# Designing an antibody against a UPF0033 domain protein

The target is a UPF0033 domain-containing protein from Bacillota: MEIDVRGLSCPIPVIRTKAAVEKGEKSLLIMGDTEVARENVAKYLKGAGFSIVDNGVENGVWCIKAEK

The starting antibody Fv, numbered sequentially along each chain, is: VH: EVKLVESGGGLVQPGGSRKLSCAASGFTFSSYDMAWVRQAPGKGPEWVAFIFDDGNGKYYADTVTGRFTISRENAKNTLYLEMSSLRSEDTAMYYCARIELLPDLDFPIDYWGQGTSVTVSS VL: DVVMTQTPLSLPVSLGDQASISCRSSQSLVDYNGNNYLHWYLQKPGQSPKLLIYKASNRASGVPDRFSGSGSGTDFTLKISRVEAEDLGVYFCSQTLTTLATFGGGTKLEIK

This is the structural model for those sequences.
């Protein structure tokens, strides 16, 4: 499942990530543009049992790929 | 019926502290994300703090980060807001708020408590 | 930061009238799936706000069908087809696209 949280402020990025996990999504690709959101989303996913497959930044846009 | 009842407000001096409580009933409290929302006199509401249903995620508005702490006791159906280093701009009615999960990943506030007033004045 | 602007600030009506309240946002509230993250609340005198409409046009549970929401992007309207005494109070729009909640300043619906 792909989740775009660019332009969104705390706590929306992590709330949308949690909602996707609670729907049973086991493969997520999340895109955002603030470091606070990147840190919060990564921390949440690790606590939820996901492995962070990729976590990179290009041109001010970060992308997290996570799998469970 | 859903019921949220806040308490713990009052008059406080600048730099002071307060702990607000919200007693919840009429729904399964532990299944809902919760928030505190405040409304300053003559202004629209402003969100303050948010907590996940299990208490493991806590998030704050920039205006209160480092000064306020949200917490919950699911066994007691109670939400808390600990406020410290209070400023005059924190003067508001404080509402306990329940967050509804909608199918398209949207989280409107679907129920508000009655509110408790906090006044920060010397 | 998204700014939510409501007009009018006060709307005097007679019971039975149609009422129309406008909300404008400084940024589009629609995502690429077409969902509008715009909600309406009513705060009756001495009460807390209650959810009326979510996602621009969906009535919350127990809200009468005389309430309807419309609009998309930056311009939104709440209509009441026949105003009743229980509808009086302050109406707020709010957005949840970019924050947990950003509210407008309110519109007071009152008897003229």
């Amino acid at each position: 499942m792909e989740i775009d949280v660019r332009g969104l402020s705390c706590p929306i990025p992590v709330i949308r990530t949690k909602a996707a996990v609670e729907k049973g999504e086991k493969s997520l690709l999340i895109m955002g543009d603030t470091e606070v959101a990147r840190e919060n989303v990564a921390k949440y996913l690790k606590g939820a049992g996901f492995s962070i497959v990729d976590n990179g930044v290009e041109n001010g846009v970060w992308c997290i790929k996570a799998e469970k | 019926e859903v019921k949220l009842v806040e308490s713990g407000g009052g008059l406080v001096q600048p730099g002071g502290s307060r702990k607000l409580s919200c007693a919840a009933s009429g729904f399964t409290f532990s299944s809902y994300d919760m928030a505190w929302v405040r409304q300053a006199p003559g202004k629209g509401p402003e969100w303050v703090a948010f907590i996940f249903d299990d208490g493991n995620g806590k998030y704050y508005a920039d205006t209160v980060t480092g000064r306020f702490t949200i917490s919950r006791e699911n066994a007691k159906n109670t939400l808390y807001l600990e406020m410290s280093s209070l400023r005059s701009e924190d003067t508001a009615m404080y509402y306990c708020a329940r967050i509804e999960l909608l199918p398209d990943l949207d989280f409107p506030i679907d129920y508000w408590g009655q509110g408790t007033s906090v006044t920060v004045s010397s | 930061d998204v700014v939510m602007t409501q007009t009018p600030l006060s709307l005097p009506v007679s019971l039975g009238d149609q009422a129309s309240i406008s909300c404008r946002s400084s940024q589009s509230l629609v995502d690429y799936n077409g969902n509008n993250y715009l909600h309406w609340y009513l705060q009756k005198p001495g009460q807390s706000p209650k959810l009326l409409i979510y996602k621009a046009s969906n009535r919350a549970s127990g809200v009468p069908d005389r309430f309807s929401g419309s609009g998309s992007g930056t311009d939104f309207t709440l209509k009441i087809s026949r105003v009743e005494a229980e509808d009086l109070g302050v109406y707020f729009c709010s957005q949840t696209l970019t924050t947990l909640a950003t509210f407008g300043g309110g519109t007071k619906l009152e008897i003229k």

All structures and binding effects described here are computed predictions, and none was measured in a lab.

1. The first design puts tyrosine in place of heavy-chain Phe52, which rests against the target's Val14, Lys18 and Tyr44. Predicted binding is weaker, so the starting antibody remains the running best. Tyrosine keeps the same neighbors, and light-chain Leu97 even gains a backbone hydrogen bond to target Arg16, so the contacts don't explain the loss.

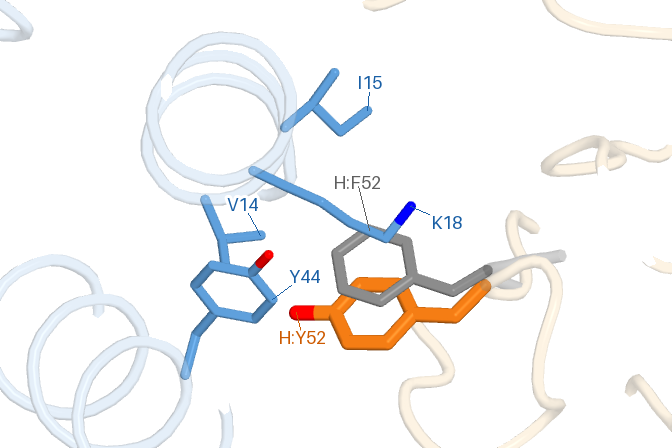
Tyrosine (orange) in place of heavy-chain Phe52 (gray), with target Val14, Ile15, Lys18 and Tyr44 in blue. Only one of the repeated predictions is pictured each time, with dashes for its possible hydrogen bonds; the description keeps to bonds found in a majority of the models.

2. Three swaps come together: glutamate in place of heavy-chain Asp54, which has no steady target contact; glycine in place of heavy-chain Leu105, which lies against target Ala19 and Lys23; and tyrosine in place of light-chain Thr98, whose backbone hydrogen-bonds to target Ser9. This is a better predicted binder and becomes the running best. Glu54 stays out of steady contact, Gly105 only grazes the target, and Tyr98 leans on target Leu8. Heavy-chain Phe52, Leu101 and Pro103 gain packing along the target helix, while heavy-chain Trp47 and Phe50 lose theirs on target Pro11. Removing the leucine may let the loop settle closer, but no swap can take the credit alone.

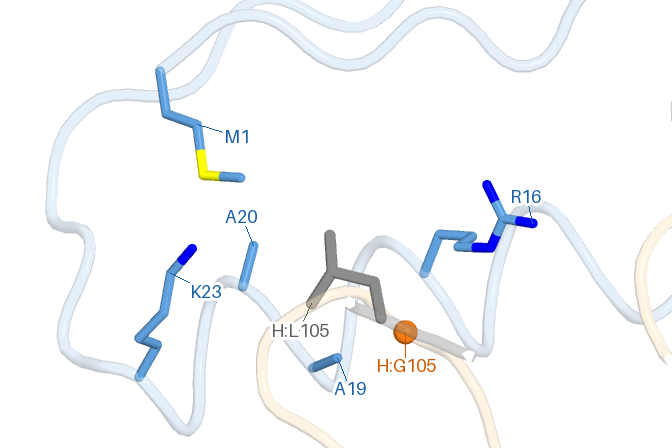
Glycine in place of heavy-chain Leu105, near target Arg16, Ala19 and Lys23.

3. Phenylalanine goes in place of light-chain Tyr32, which touches target Asp4 and hydrogen-bonds to its backbone. Predicted binding is about the same, and the swap is not kept. Without the hydroxyl the bond is gone and the ring only brushes Asp4, which suggests that this contact contributes little.

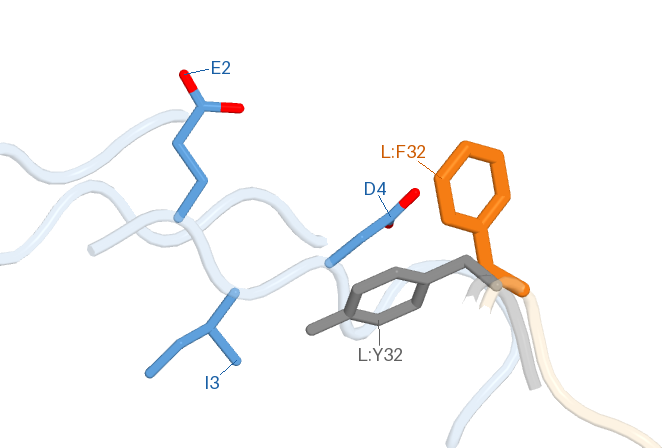
Phenylalanine in place of light-chain Tyr32, beside target Glu2, Ile3 and Asp4.

4. This design has tyrosine in place of heavy-chain Phe50, which touches target Ile15, and glutamate in place of heavy-chain Pro103, which touches target Lys23. The pair is computed to be favorable, and both swaps carry forward. Each new residue keeps the same partner, and light-chain Tyr37 gains a hydrogen bond to target Arg16. A negative charge may suit the nearby lysine, though no salt bridge appears and the swaps are not tested separately.

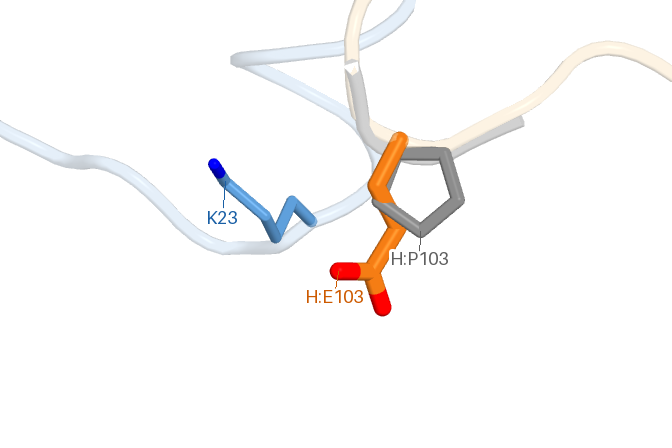
Glutamate in place of heavy-chain Pro103, next to target Lys23.

5. Glutamine goes in place of light-chain Leu97, and phenylalanine in place of light-chain Tyr98. Both old residues sit against target Leu8, and in the running best Tyr98 also makes a backbone-to-backbone hydrogen bond with target Ser9. Predicted binding is essentially unchanged, so the running best stands. Those contacts all survive, and Gln97 adds a hydrogen bond to target Arg16. The tyrosine's hydroxyl seems dispensable.

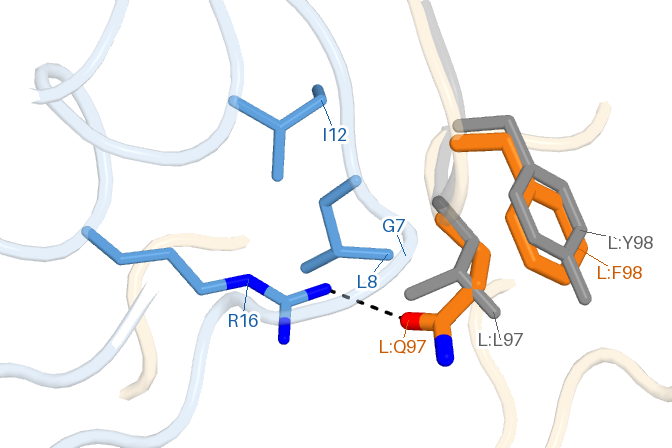
Glutamine and phenylalanine in place of light-chain Leu97 and Tyr98, with target Gly7, Leu8, Ile12 and Arg16.

6. Next is glutamate in place of heavy-chain Tyr59, whose ring covers target Cys10, Pro11 and Val14. The design is expected to be a far weaker binder and is dropped. Glutamate reaches only Pro11. A charged group is probably a poor substitute for a broad ring on this nonpolar patch.

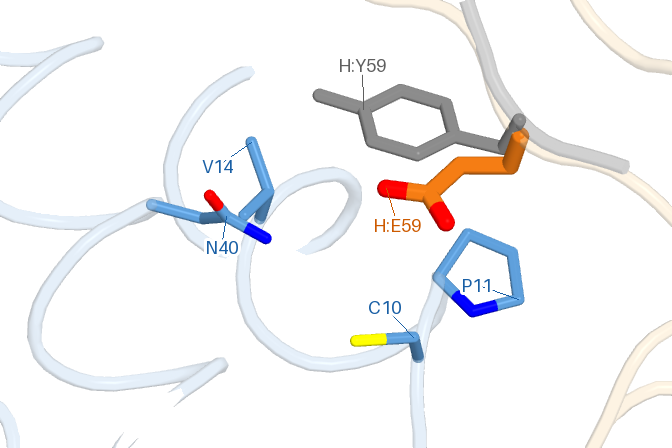
Glutamate in place of heavy-chain Tyr59, with target Cys10, Pro11, Val14 and Asn40.

7. Valine goes in place of light-chain Tyr37, which lies against target Arg16 and hydrogen-bonds to it. Predicted binding is stronger, making this the running best. Valine itself hardly reaches the arginine, but heavy-chain Asp104 now makes a backbone hydrogen bond to it, and light-chain Asp31 presses against it. The smaller side chain likely leaves the arginine room to find better partners.

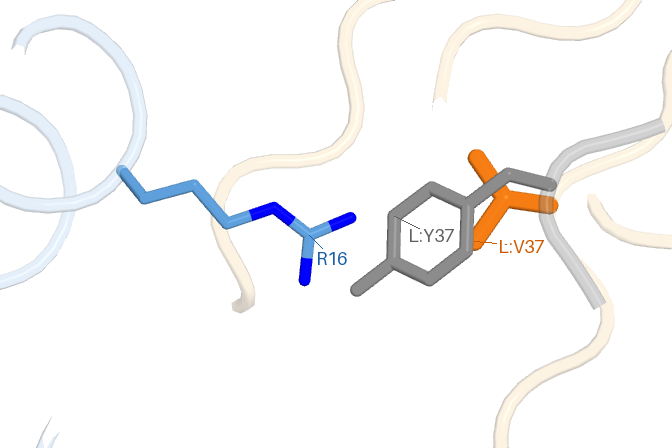
Valine in place of light-chain Tyr37, near target Arg16.

8. Phenylalanine is tried again in place of light-chain Tyr32, which now rests on target Ile3 and Asp4. By the model, the design is about as likely to bind as the running best, and tyrosine stays. The new ring keeps only the Asp4 contact. Once more, the hydroxyl appears to matter little.

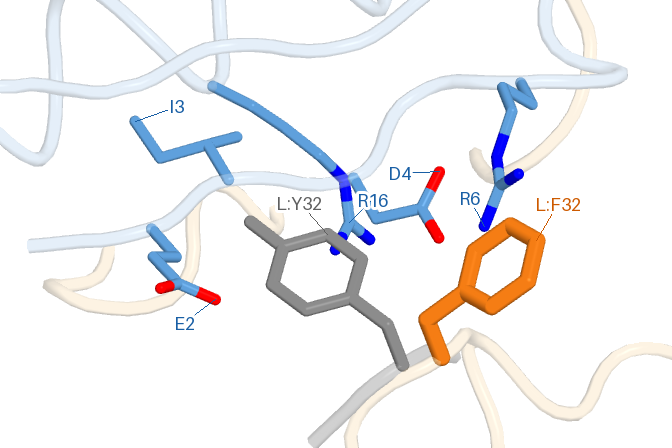
Phenylalanine in place of light-chain Tyr32, with target Glu2, Ile3, Asp4, Arg6 and Arg16.

9. Tyrosine goes in place of heavy-chain Asp53, which forms a salt bridge with target Lys18 but sits near the like-charged target Glu22. With it comes serine in place of heavy-chain Leu102, which skims target Ala19. The result is a much poorer predicted binder and is set aside. Tyr53 hydrogen-bonds to Glu22, and Ser102 still skims Ala19. Heavy-chain Glu54 takes over both the salt bridge and the closeness to Glu22. Meanwhile heavy-chain Leu101 comes off Lys18, and light-chain Asp31 loses its packing on target Arg16. That rearrangement may be the cost, though either swap could contribute.

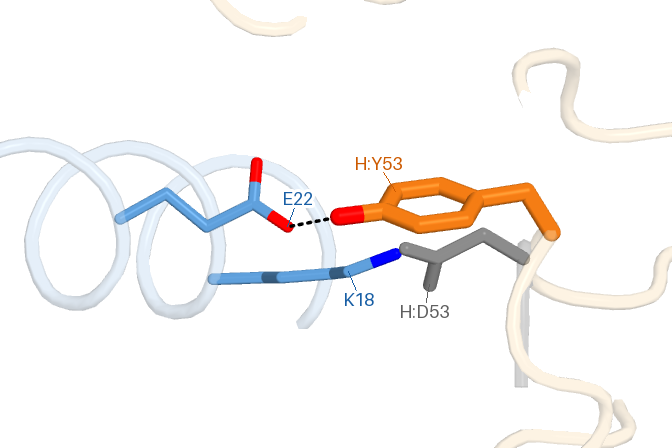
Tyrosine in place of heavy-chain Asp53, with target Lys18 and Glu22.

10. This design puts serine in place of light-chain Leu97, which nestles against target Leu8. The swap is computed to be unfavorable, and leucine stays. Serine makes only glancing contact with target Leu8, Ile12 and Arg16, and the bond from heavy-chain Asp104 to Arg16 disappears. Since glutamine is tolerated in design 5, the trouble is probably serine's short reach more than its polarity.

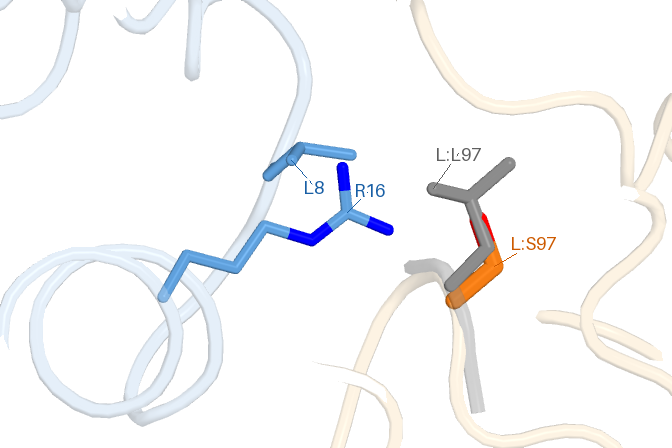
Serine in place of light-chain Leu97, near target Leu8 and Arg16.

11. The heavy chain takes three swaps: histidine in place of Tyr50, which touches target Ile15; isoleucine in place of Phe52, which touches target Val14, Ile15, Lys18 and Tyr44; and glycine in place of Leu101, which touches target Lys18 and Ala19. By the model, this design is far less likely to bind, and it is discarded. The antibody cannot be placed reliably on the target, so there are no new contacts to read. Shrinking three side chains at once plausibly removes too much packing against the helix.

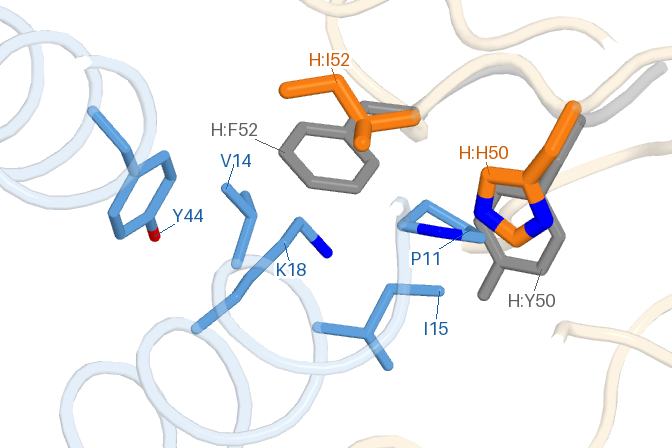
Histidine and isoleucine in place of heavy-chain Tyr50 and Phe52, with target Pro11, Val14, Ile15, Lys18 and Tyr44.

12. Arginine goes in place of heavy-chain Tyr59, the ring over target Cys10, Pro11 and Val14. Predicted binding is far weaker, and tyrosine is retained. Arginine reaches Cys10 and Pro11 but misses Val14. Hydrogen bonds from heavy-chain Asp104 to target Arg16 and from light-chain Tyr98 to target Ser9 also go. With both charges faring badly, this patch seems to prefer an uncharged ring.

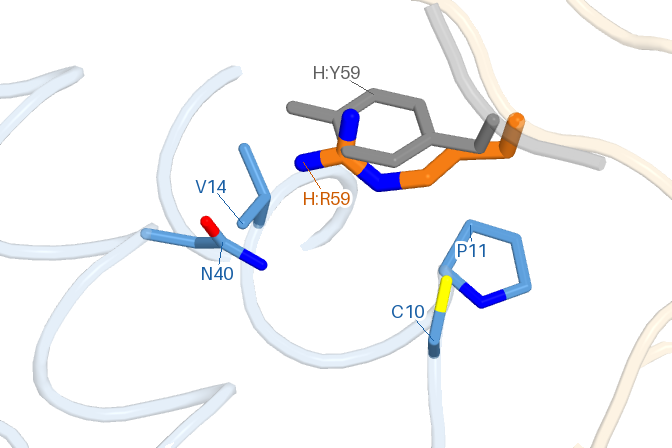
Arginine in place of heavy-chain Tyr59, with target Cys10, Pro11, Val14 and Asn40.

13. Here isoleucine stands in place of light-chain Thr99, which lightly touches target Cys10 and Ile12. The design is expected to be a weaker binder and is not kept. Isoleucine only brushes Ile12, and heavy-chain Asp104 loses its bond to target Arg16. The added bulk gains no packing and may nudge nearby loops.

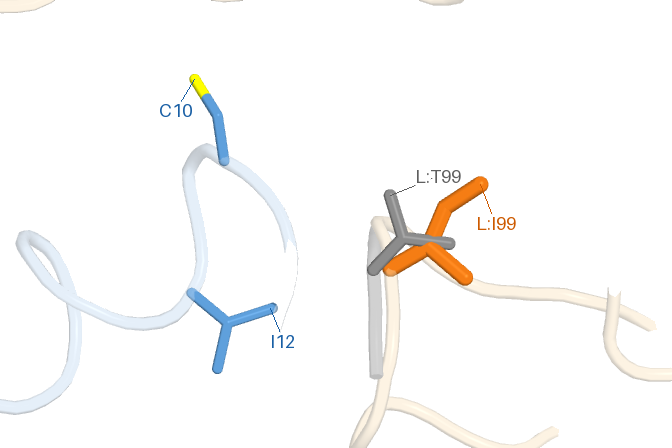
Isoleucine in place of light-chain Thr99, near target Cys10 and Ile12.

14. Phenylalanine returns in place of heavy-chain Tyr50, and isoleucine goes in place of heavy-chain Glu103. The old residues touch target Ile15 and Lys23, respectively. This is a poorer predicted binder, so neither swap carries forward. Both contacts persist, but the bond from heavy-chain Asp104 to target Arg16 is lost. As in design 4, the hydroxyl, the negative charge or both may be helping.

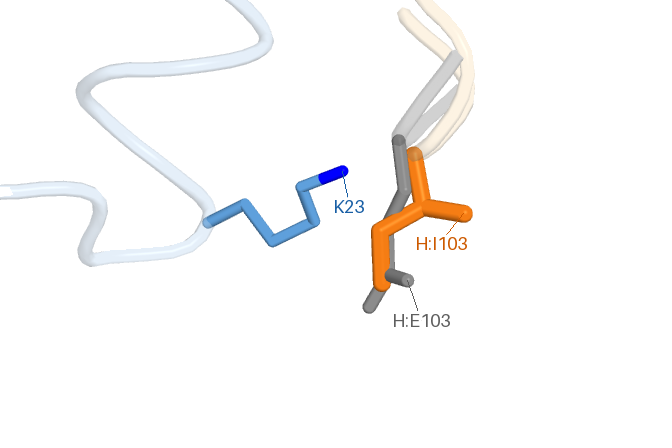
Isoleucine in place of heavy-chain Glu103, next to target Lys23.

15. Histidine goes in place of heavy-chain Asn56, which grazes target Tyr44, and tyrosine in place of heavy-chain Phe107, which sits on target Ile12 and Ile15. Together they are computed to be unfavorable, and the running best holds. His56 has no lasting contact, Tyr107 keeps both isoleucines, and light-chain Tyr98 loses its backbone bond to target Ser9. A hydroxyl may fit poorly beside these nonpolar residues, but the histidine could also be responsible.

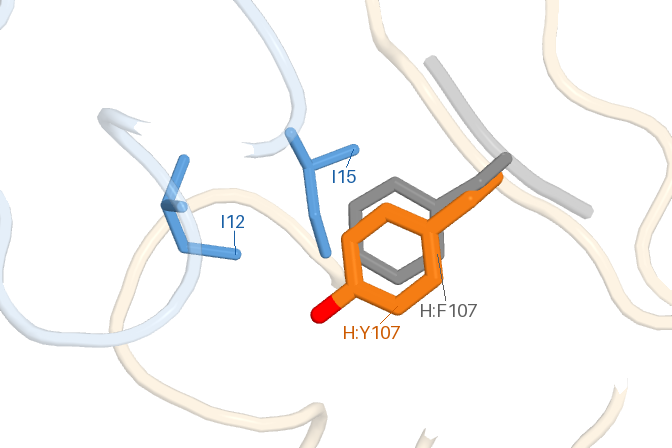
Tyrosine in place of heavy-chain Phe107, with target Ile12 and Ile15.

16. Arginine goes in place of heavy-chain Glu103, which lies against target Lys23, and valine in place of heavy-chain Gly105, which skims target Ile15, Arg16 and Ala19. Predicted binding is weaker, and the pair is dropped. Arg103 has no steady partner, while Val105 presses on Arg16 and Ala19. Heavy-chain Trp47 and Tyr50 gain contact with target Pro11, and heavy-chain Tyr59 with target Asn40. However, heavy-chain Leu101 leaves the helix and heavy-chain Asp104 loses its bond to Arg16. Repulsion from Lys23 and crowding by the valine are both plausible causes.

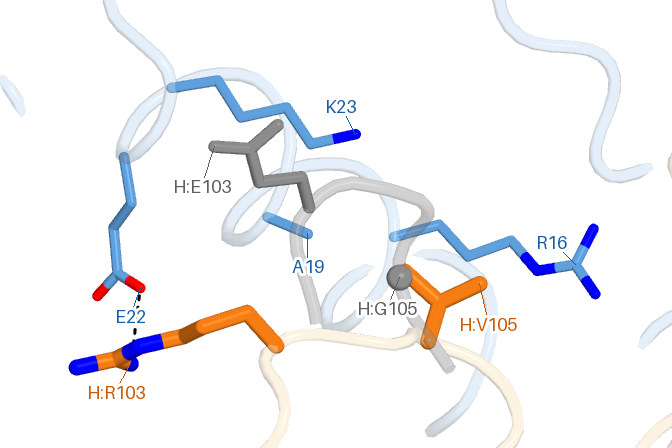
Arginine and valine in place of heavy-chain Glu103 and Gly105, with target Arg16, Ala19, Glu22 and Lys23.

The overall best is design 7, a far better predicted binder than the starting antibody, with a confidently modelled interface. It carries heavy-chain Tyr50, Glu54, Glu103 and Gly105, plus light-chain Val37 and Tyr98.

Its sequence is: VH: EVKLVESGGGLVQPGGSRKLSCAASGFTFSSYDMAWVRQAPGKGPEWVAYIFDEGNGKYYADTVTGRFTISRENAKNTLYLEMSSLRSEDTAMYYCARIELLEDGDFPIDYWGQGTSVTVSS VL: DVVMTQTPLSLPVSLGDQASISCRSSQSLVDYNGNNVLHWYLQKPGQSPKLLIYKASNRASGVPDRFSGSGSGTDFTLKISRVEAEDLGVYFCSQTLYTLATFGGGTKLEIK

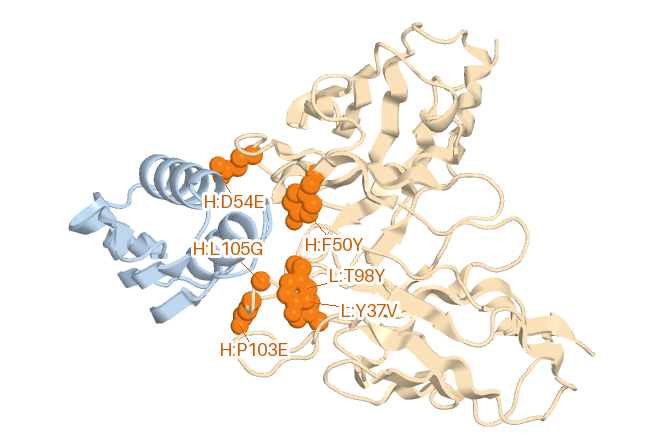
The final complex, with the target in pale blue, the antibody in pale orange and the changed side chains as orange spheres.

So what does this target want from a binder? The predictions favor uncharged rings over its nonpolar stretch from Cys10 to Ile15, supplied by heavy-chain Tyr50, Phe52, Tyr59 and Phe107, with heavy-chain Leu101 farther along the helix. They also favor side chains long enough to reach target Leu8 at light-chain positions 97 and 98.

Around that core, the best predicted binder meets the target's positive charges with acids: heavy-chain Asp33 and Asp53 at Lys18, light-chain Asp31 at Arg16, and heavy-chain Glu103 near Lys23. Leaving room around target Arg16 is favored too, through valine at light-chain 37 and, less certainly, glycine at heavy-chain 105.

The predictions argue most clearly against a charge at heavy-chain 59. They also disfavor a hydroxyl on heavy-chain Phe52, serine at light-chain 97, isoleucine at light-chain 99, and trimming several core side chains at once.